The target is an HTH hxlR-type domain-containing protein from Actinomycetes: MIENPVPDWVFRVDCPSRPILDQIADKWSVMAMAVLEEPHRFNEIKRRLEGVTQRVLTQTLRRLERNGMVERKVLPTSPVGVQYSLTPLGRSLQEPFGHLYNWTVEHADEIQQRQQDYDARTTSPDGSTQAQAQALSPAPAPAAGQ

The starting design is an 80-residue minibinder: SPFTEEEFFFAVVTFAIAQLRALKERVKAKGGPKSEEIIRAIEKLMRALRRLRRKGASPEAWRELKRLLRTLKRLERAAQ

Folding the sequences together gives this model.
Amino acid sequence: MIENPVPDWVFRVDCPSRPILDQIADKWSVMAMAVLEEPHRFNEIKRRLEGVTQRVLTQTLRRLERNGMVERKVLPTSPVGVQYSLTPLGRSLQEPFGHLYNWTVEHADEIQQRQQDYDARTTSPDGSTQAQAQALSPAPAPAAGQ
Amino acid sequence: SPFTEEEFFFAVVTFAIAQLRALKERVKAKGGPKSEEIIRAIEKLMRALRRLRRKGASPEAWRELKRLLRTLKRLERAAQ
């Protein structure tokens, strides 16, 4: 038992109350909800999401079902099939995602410029590409002493 | 894992189509003298976005998408 409990403002990894955003806004949740614009079976979703593993897609769809975003229907086929679709709640989330994603498109040039400005401050003045090597090294000191 | 350019482009376009679908339903429910004109403009924009989604990401496609997203904003204001 911890004698000094963690302060309220600390974001705990083991917190039982995970933020809803963590459960719906990760890449595969977003992509799955985009593909489910129309209903699809599991393998149809997987084919459209290049690079997703079966394990990750299963976990993603289960989480989305648990959160009420996705509905799973067992089809009376031989062999038995499973179809996924958006619930009204899941469909209602597409509009806020659209606003957020539109924002990123709208500001992409400004953000890219700010990234370039930052990288110029933290890389060699001679234009070397050492930024990638720094990302692979845990602790290069910044060039500026103060 | 991070979004590839193609994945991100697909998501932006798909959610824009969903925004327009939701907007169309609100315009239908509200009605009014300009509702049919706004609905036709929404449907035209949705078709353009679907064509753009099939083409995929490119510098030209991103420029067109930015233009279409501005039209979407104008339709949202017109529908209020």
């Amino acid at each position: 038992m911890i004698e000094n409990p963690v302060p309220d403002w600390v974001f705990r990894v083991d917190c039982p109350s995970r933020p809803i955003l963590d459960q719906i806004a990760d890449k595969w949740s977003v992509m799955a909800m985009a593909v489910l614009e129309e209903p699809h079976r599991f393998n149809e979703i997987k084919r459209r999401l290049e690079g997703v593993t079966q394990r990750v897609l299963t976990q993603t769809l289960r989480r989305l079902e648990r959160n009420g975003m996705v509905e799973r229907k067992v089809l009376p086929t031989s062999p038995v099939g499973v179809q996924y679709s958006l619930t009204p709640l899941g469909r209602s989330l597409q509009e806020p995602f659209g606003h957020l994603y539109n924002w990123t498109v709208e500001h992409a040039d400004e953000i890219q410029q700010r990234q370039q400005d930052y990288d110029a401050r933290t890389t060699s003045p001679d234009g070397s590409t050492q930024a990638q090597a720094q990302a692979l090294s845990p602790a290069p000191a910044p060039a500026a002493g103060q | 894992s991070p979004f590839t350019e193609e994945e991100f482009f697909f998501a932006v376009v798909t959610f824009a189509i969903a925004q327009l679908r939701a907007l169309k339903e609100r315009v239908k429910a509200k009605g009014g003298p300009k509702s049919e004109e706004i609905i036709r403009a929404i449907e035209k924009l949705m078709r353009a976005l679907r064509r753009l989604r099939r083409k995929g990401a490119s510098p030209e496609a991103w420029r067109e998408l930015k233009r279409l997203l501005r039209t979407l904003k104008r339709l949202e204001r017109a529908a209020q």

Every structure and outcome here is a computed prediction, and nothing has been measured at the bench.

The site is mostly helical. Target V30, M31, A34, V35, F97, Y101 and V105 form a hydrophobic surface, bordered by polar and charged residues including K27, E37, E95, N102 and E106. The binder lays its first helix across this surface, with further contacts from its N-terminal loop and other two helices. Each trial edits the incumbent, the best binder so far, and is compared with it.

What do F3M and F10M do to binding?

Prediction: They weaken it greatly. In the binder's loop, M3 keeps the contacts with target K27, V30, M31 and Y101. On helix 1, however, M10 loses the ring's hold on target M31, A34 and V35. A flexible chain may cover that patch poorly, though neither edit is tested alone. The starting design stays.

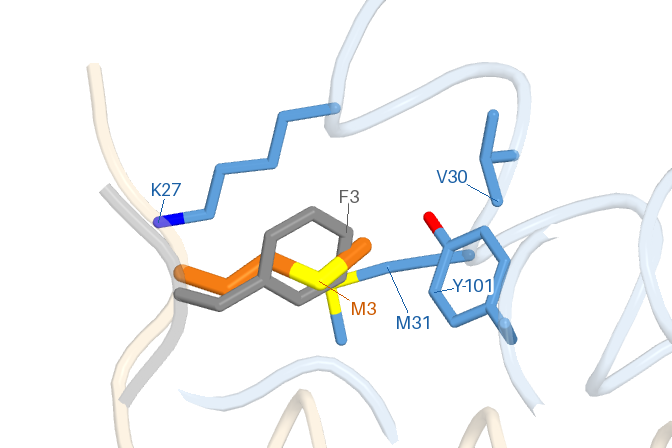
F3M beside target K27, V30, M31 and Y101, with the old side chain gray, the new one orange and target residues blue. Here and below, any dashes link polar atoms that lie close in one sampled model; the discussion ignores those that don't recur across predictions.

How does binding shift, if at all, with F10I and A11V?

Prediction: It shifts downward. On helix 1, V11 adds target V30 to its Y101 contact, but I10 lets go of target M31, A34 and V35. Isoleucine is hydrophobic too, so the shape and reach of phenylalanine may be what matters. Neither edit is kept.

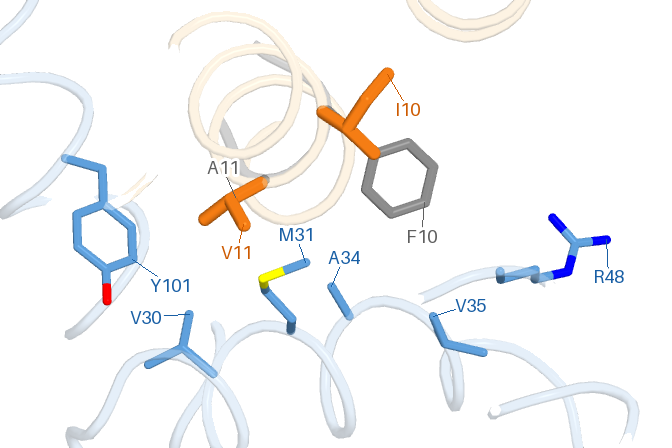
A11V and F10I near target V30, M31, A34, V35 and Y101.

In which direction do E7A, F15W, R21K and R53G move affinity?

Prediction: Sharply downward, and the edits are dropped. Originally, binder F15 nestles among target V30, A34, Q94, F97 and G98, while the other three residues form salt bridges. Tryptophan may be too bulky, but the variant cannot be placed reliably on the target, so its contacts are unknown.

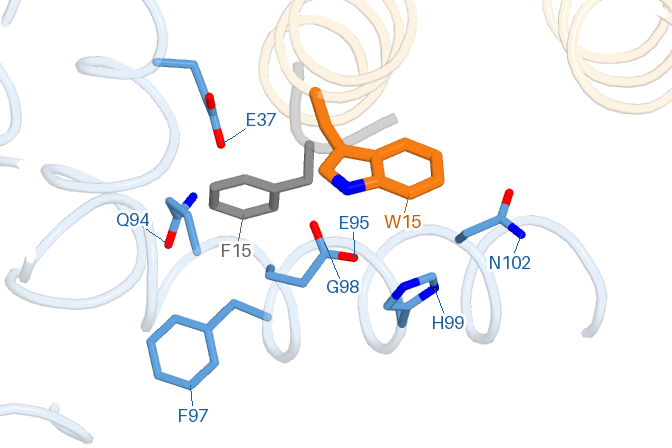
F15W with target Q94, F97, G98 and their neighbors.

Could F15A and E76L cost the binder some of its grip?

Prediction: Yes, a great deal, and both are discarded. Again no trustworthy bound arrangement emerges. E76 on helix 3 only grazes target H99 beforehand, whereas alanine at binder position 15 removes a ring from the middle of the interface. That makes F15A the likelier cause, without isolating it.

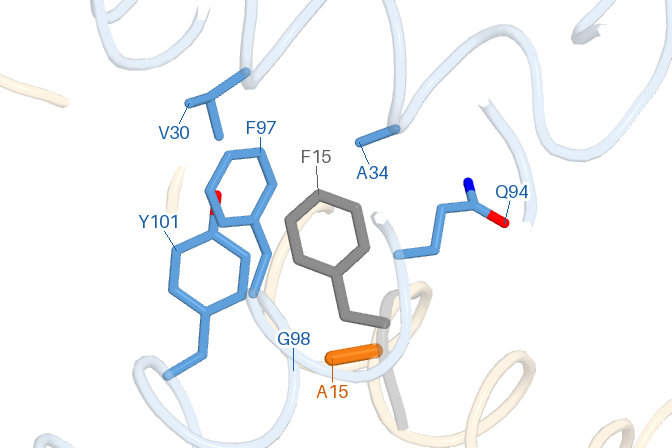
F15A among target V30, A34, Q94, F97, G98 and Y101.

What happens to binding with E7N, F8V, R21K and R53L?

Prediction: It weakens, so the incumbent stays. Binder N7 trades a salt bridge with target K27 for contacts with target L49 and E50. Binder V8 leaves target Y101 and V105, and binder L53 loses the bridge to target E37 that K21 retains. The binder's loop also loses its hydrogen bonds to target K27, suggesting that this end has shifted.

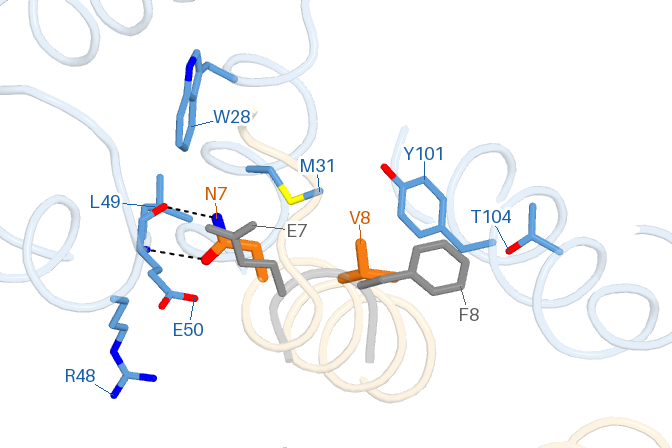
E7N and F8V near target M31, L49, E50 and Y101.

Does binding shift with F8Y and L68Y?

Prediction: It shifts upward, and both edits enter the new incumbent. On helix 1, Y8 preserves the ring's contacts with target Y101 and V105 and adds a hydrogen bond to target T104. Position 68 on helix 3 makes no lasting target contact either way. The new bond is a plausible explanation, though Y68 could contribute indirectly.

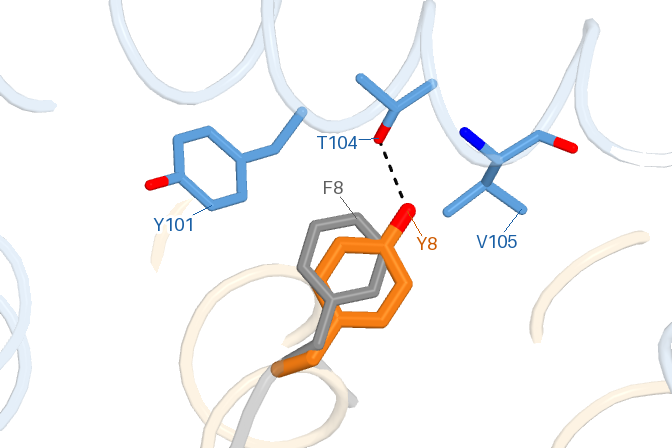
F8Y beside target Y101, T104 and V105.

Which way does affinity go with S1I, E5M, V12L and A22Y?

Prediction: Steeply down, and nothing carries forward. Binder I1 loses the hydrogen bond to target K27, while M5 stays off the interface. Binder L12 still meets target Y101 and V105, and Y22 leans on target E95. The larger side chains may disturb their neighbors, since binder Y8 loses target V105 and binder R26 loses its bridge to target E95.

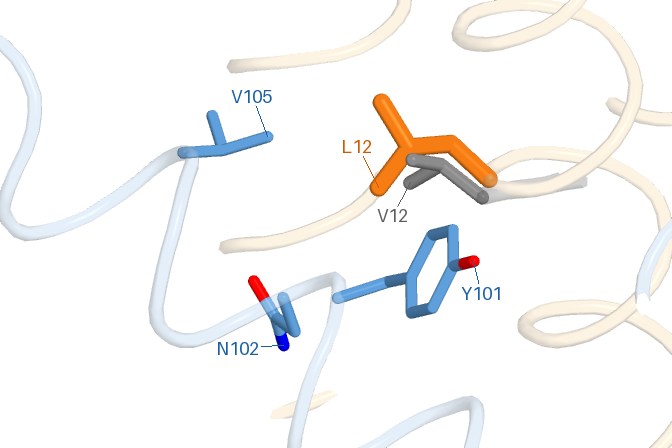
V12L beside target Y101, N102 and V105.

Could F10I and K73L loosen the grip?

Prediction: Yes, severely, so both are rejected. Binder I10 again fails to hold target A34 and V35. On helix 3, uncharged L73 cannot replace lysine's salt bridge with target E106. Either loss could contribute.

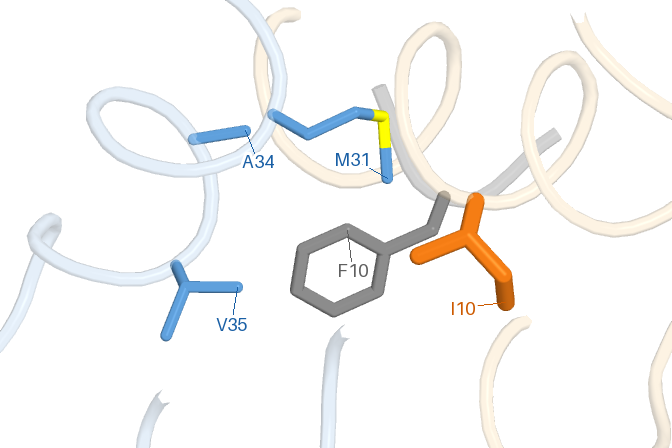
F10I near target M31, A34 and V35.

What do S1D, A18P, R63S and L69Q do to binding?

Prediction: They weaken it greatly and are set aside. The contacts explain little: binder D1 trades its hydrogen bond from target K27 to W28, P18 still touches target Q94, and S63 stays clear. Binder Q69 keeps target V105 and hydrogen-bonds to target N102. One possibility is that proline, which lacks a backbone hydrogen-bond donor, destabilizes helix 1.

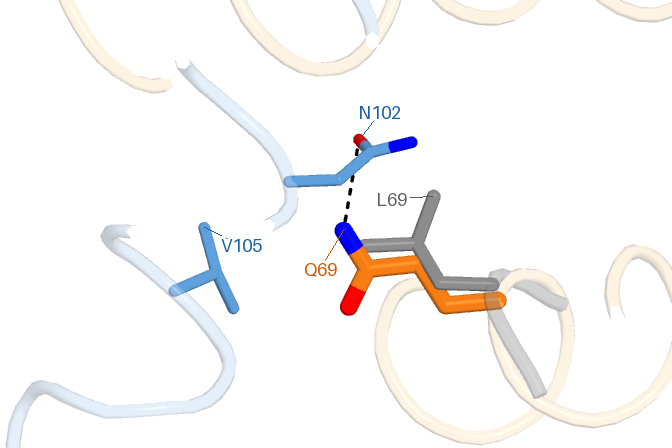
L69Q beside target N102 and V105.

How does binding respond to F3N, R63D, L69I and R70E?

Prediction: It shifts downward, leaving the incumbent in place. Binder N3 keeps target K27 but loses M31 and Y101, which probably suit a small polar side chain less well than a ring. On helix 3, I69 adds target E106, while the two charge reversals make no stable target contact.

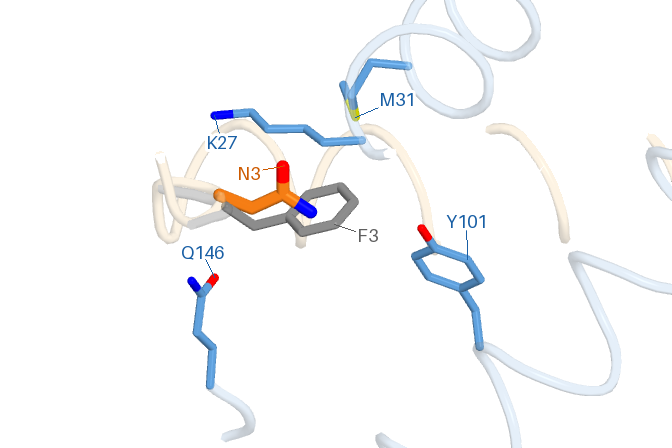
F3N near target K27, M31 and Y101.

In which direction do F15L, R26F, R53A and S58N move affinity?

Prediction: Downward, and none is kept. Binder L15 no longer reaches target V30 and A34. Removing the two arginines breaks salt bridges with target E95 and E37, while loop position 58 stays out of contact. Poorer filling and lost charge pairing may both matter.

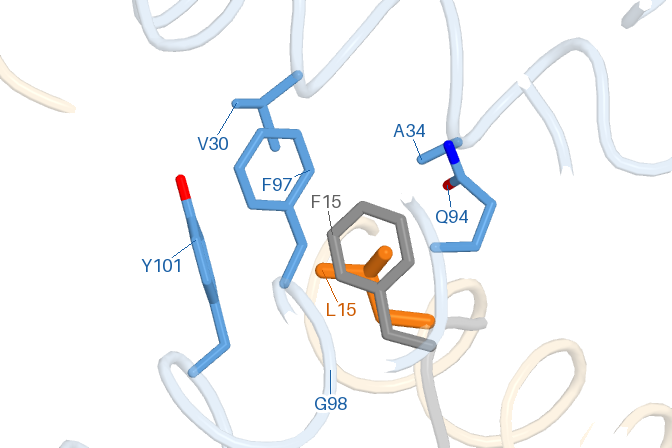
F15L among target V30, A34, Q94, F97, G98 and Y101.

Might E7D, V12I, R26V and R63A cost the binder some grip?

Prediction: Yes, much of it, so the incumbent stands. Binder D7 keeps its charge but loses the bridge to target K27, perhaps because aspartate is shorter. Binder V26 forfeits the bridge to target E95, and A63 remains off the interface. Binder I12 retains target Y101 and V105, although neighboring Y8 slips off the latter.

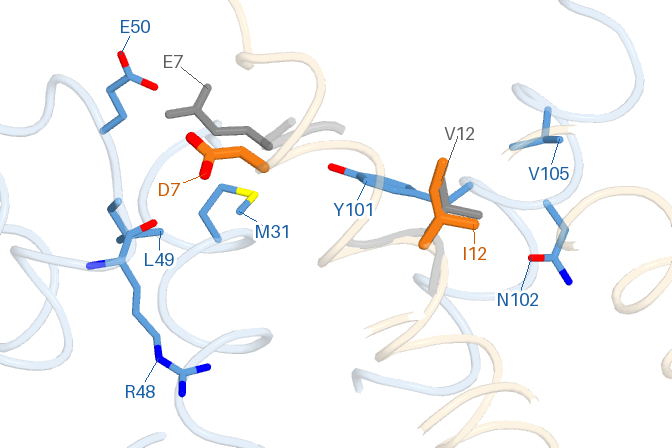
E7D and V12I with target M31, E50, Y101 and V105.

What effect do A18V and L69A have on binding?

Prediction: They weaken it greatly and are dropped. On helix 1, V18 adds target E37 to its Q94 contact, but on helix 3, A69 falls short of target N102 and V105. Binder R26 also loses its bridge to target E95. Extra bulk at one position and a gap at the other may both be costly.

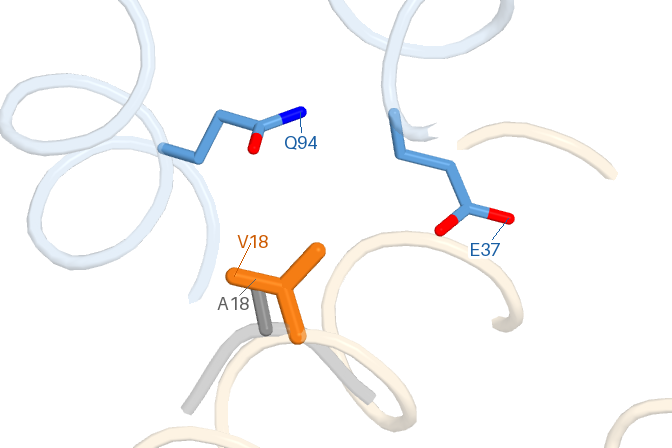
A18V beside target E37 and Q94.

How does binding shift, if at all, with A18G, E36P, W62F and L69I?

Prediction: It stays about the same, and the incumbent remains. Binder G18 only brushes target Q94, F62 loses target P142, and P36 lies away from the interface. Binder I69 keeps target N102 and V105 and adds E106. These changes appear tolerable together, although their effects could offset one another.

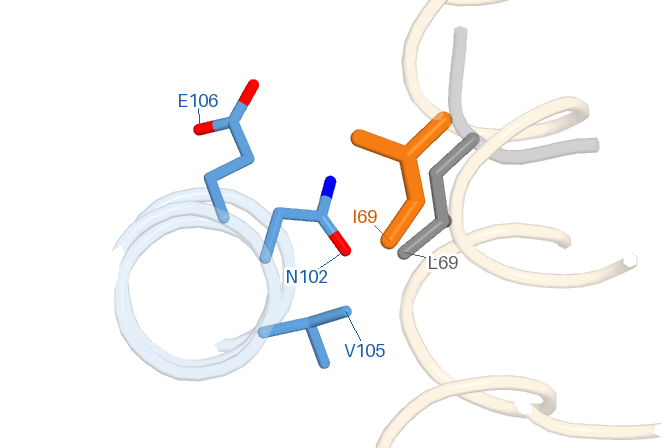
L69I beside target N102, V105 and E106.

Which way do Y8M, A11M, F15L and R21H push affinity?

Prediction: Far downward, so all four are discarded. Binder M8 loses target V105 and the hydrogen bond to T104, L15 loses target V30 and A34, and H21 gives up the bridge to target E37. Binder M11 does reach target V30, but that apparently cannot compensate for the losses along helix 1.

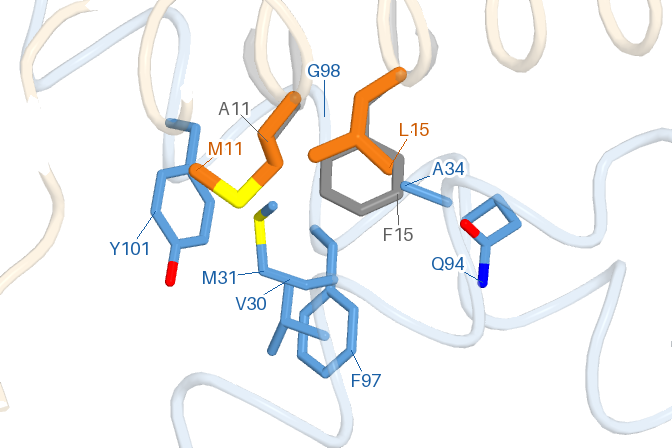
F15L and A11M among target V30, A34, F97 and Y101.

Could F15L and L69M loosen the binder's hold?

Prediction: Yes, it loosens, and neither edit survives. Binder M69 preserves the contacts with target N102 and V105. Binder L15 loses target V30, A34 and Q94, and binder F10 also leaves A34. The likely lesson is that leucine fills this space less fully than phenylalanine.

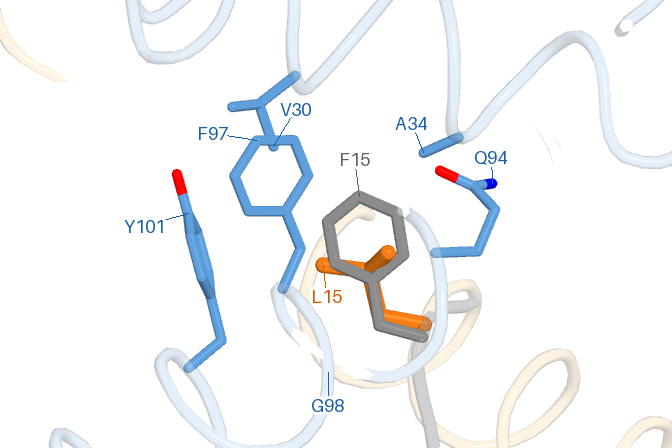
F15L with target V30, A34, Q94, F97, G98 and Y101.

What do V12T, A16S, A18G and W62F do to binding?

Prediction: They strengthen it, and all four join the incumbent. Binder S16 gains a hydrogen bond to target N102, while T12 keeps target Y101 but releases V105. Binder G18 and F62 only skim target Q94 and P142, respectively, and binder R21 now hydrogen-bonds to Q94. A18G and W62F also appear in the earlier neutral set, so the two hydroxyl-bearing edits are plausible contributors, though neither is isolated.

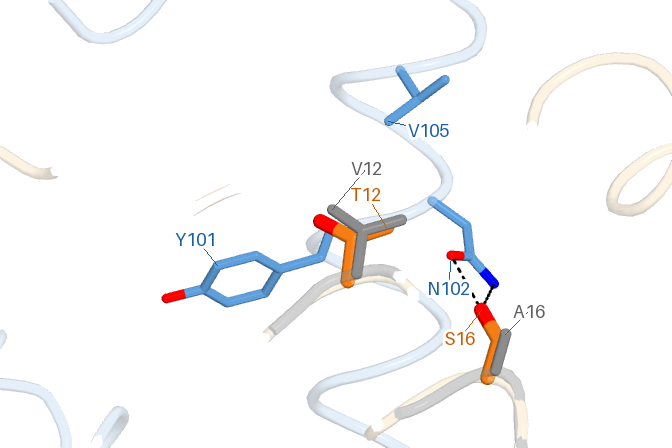
V12T and A16S beside target Y101, N102 and V105.

Does binding shift with A11V, K34N, E36P and I39V?

Prediction: Not appreciably, so the edits are left behind. Binder V11 turns alanine's glancing contacts into firmer ones with target V30 and Y101, while the three helix 2 positions remain off the interface. Closer contact brings no evident gain in this combination.

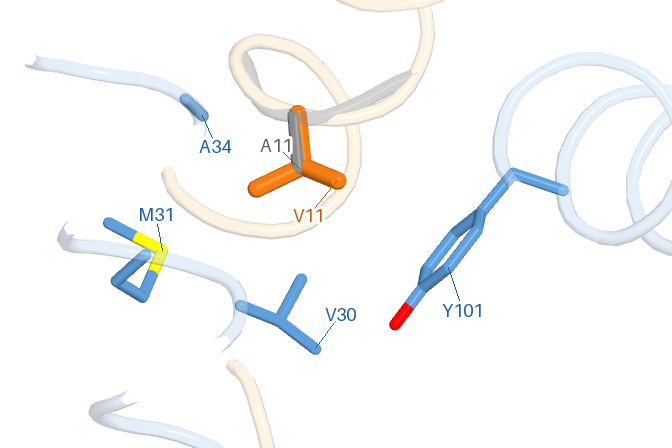
A11V near target V30, M31, A34 and Y101.

The best design overall carries F8Y, V12T, A16S, A18G, W62F and L68Y. It is predicted to bind better than the start, with a confidently modelled interface. Its sequence is: SPFTEEEYFFATVTFSIGQLRALKERVKAKGGPKSEEIIRAIEKLMRALRRLRRKGASPEAFRELKRYLRTLKRLERAAQ

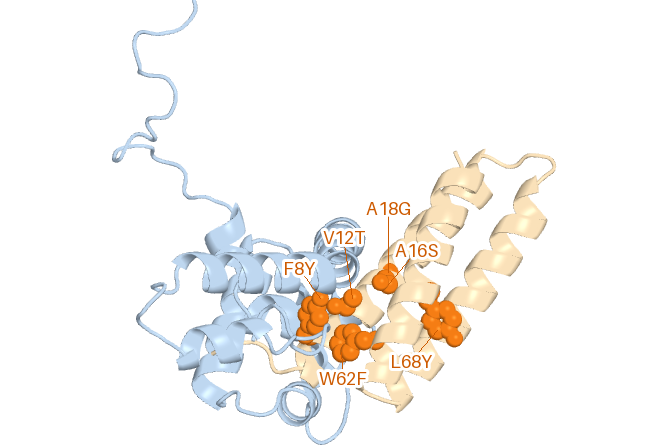
The final complex, with the target pale blue, the binder pale orange and side chains that differ from the start as orange spheres.

The predictions favor a binder that covers this target's hydrophobic surface with aromatic rings, although grouped edits make each position's role an inference. Binder F15 sits centrally against target V30, A34, F97 and Y101, F10 covers target A34 and V35, and F3 reaches target M31 and Y101. Tyrosine at binder position 8 supplies both a ring and a hydrogen bond to target T104. Binder position 69 appears to suit a hydrophobic side chain about the size of leucine.

Around these, the favored design uses small residues at positions 12, 16 and 18, with binder S16 and Q19 hydrogen-bonding to target N102. At the rim, it pairs binder E7, R26, R53, K66 and K73 with target K27, E95, E37, D109 and E106, respectively. The predictions argue against replacing the phenylalanines at binder positions 3, 10 and 15, enlarging position 12, putting proline or valine at 18, shrinking 69 to alanine, or stripping away the rim's salt bridges.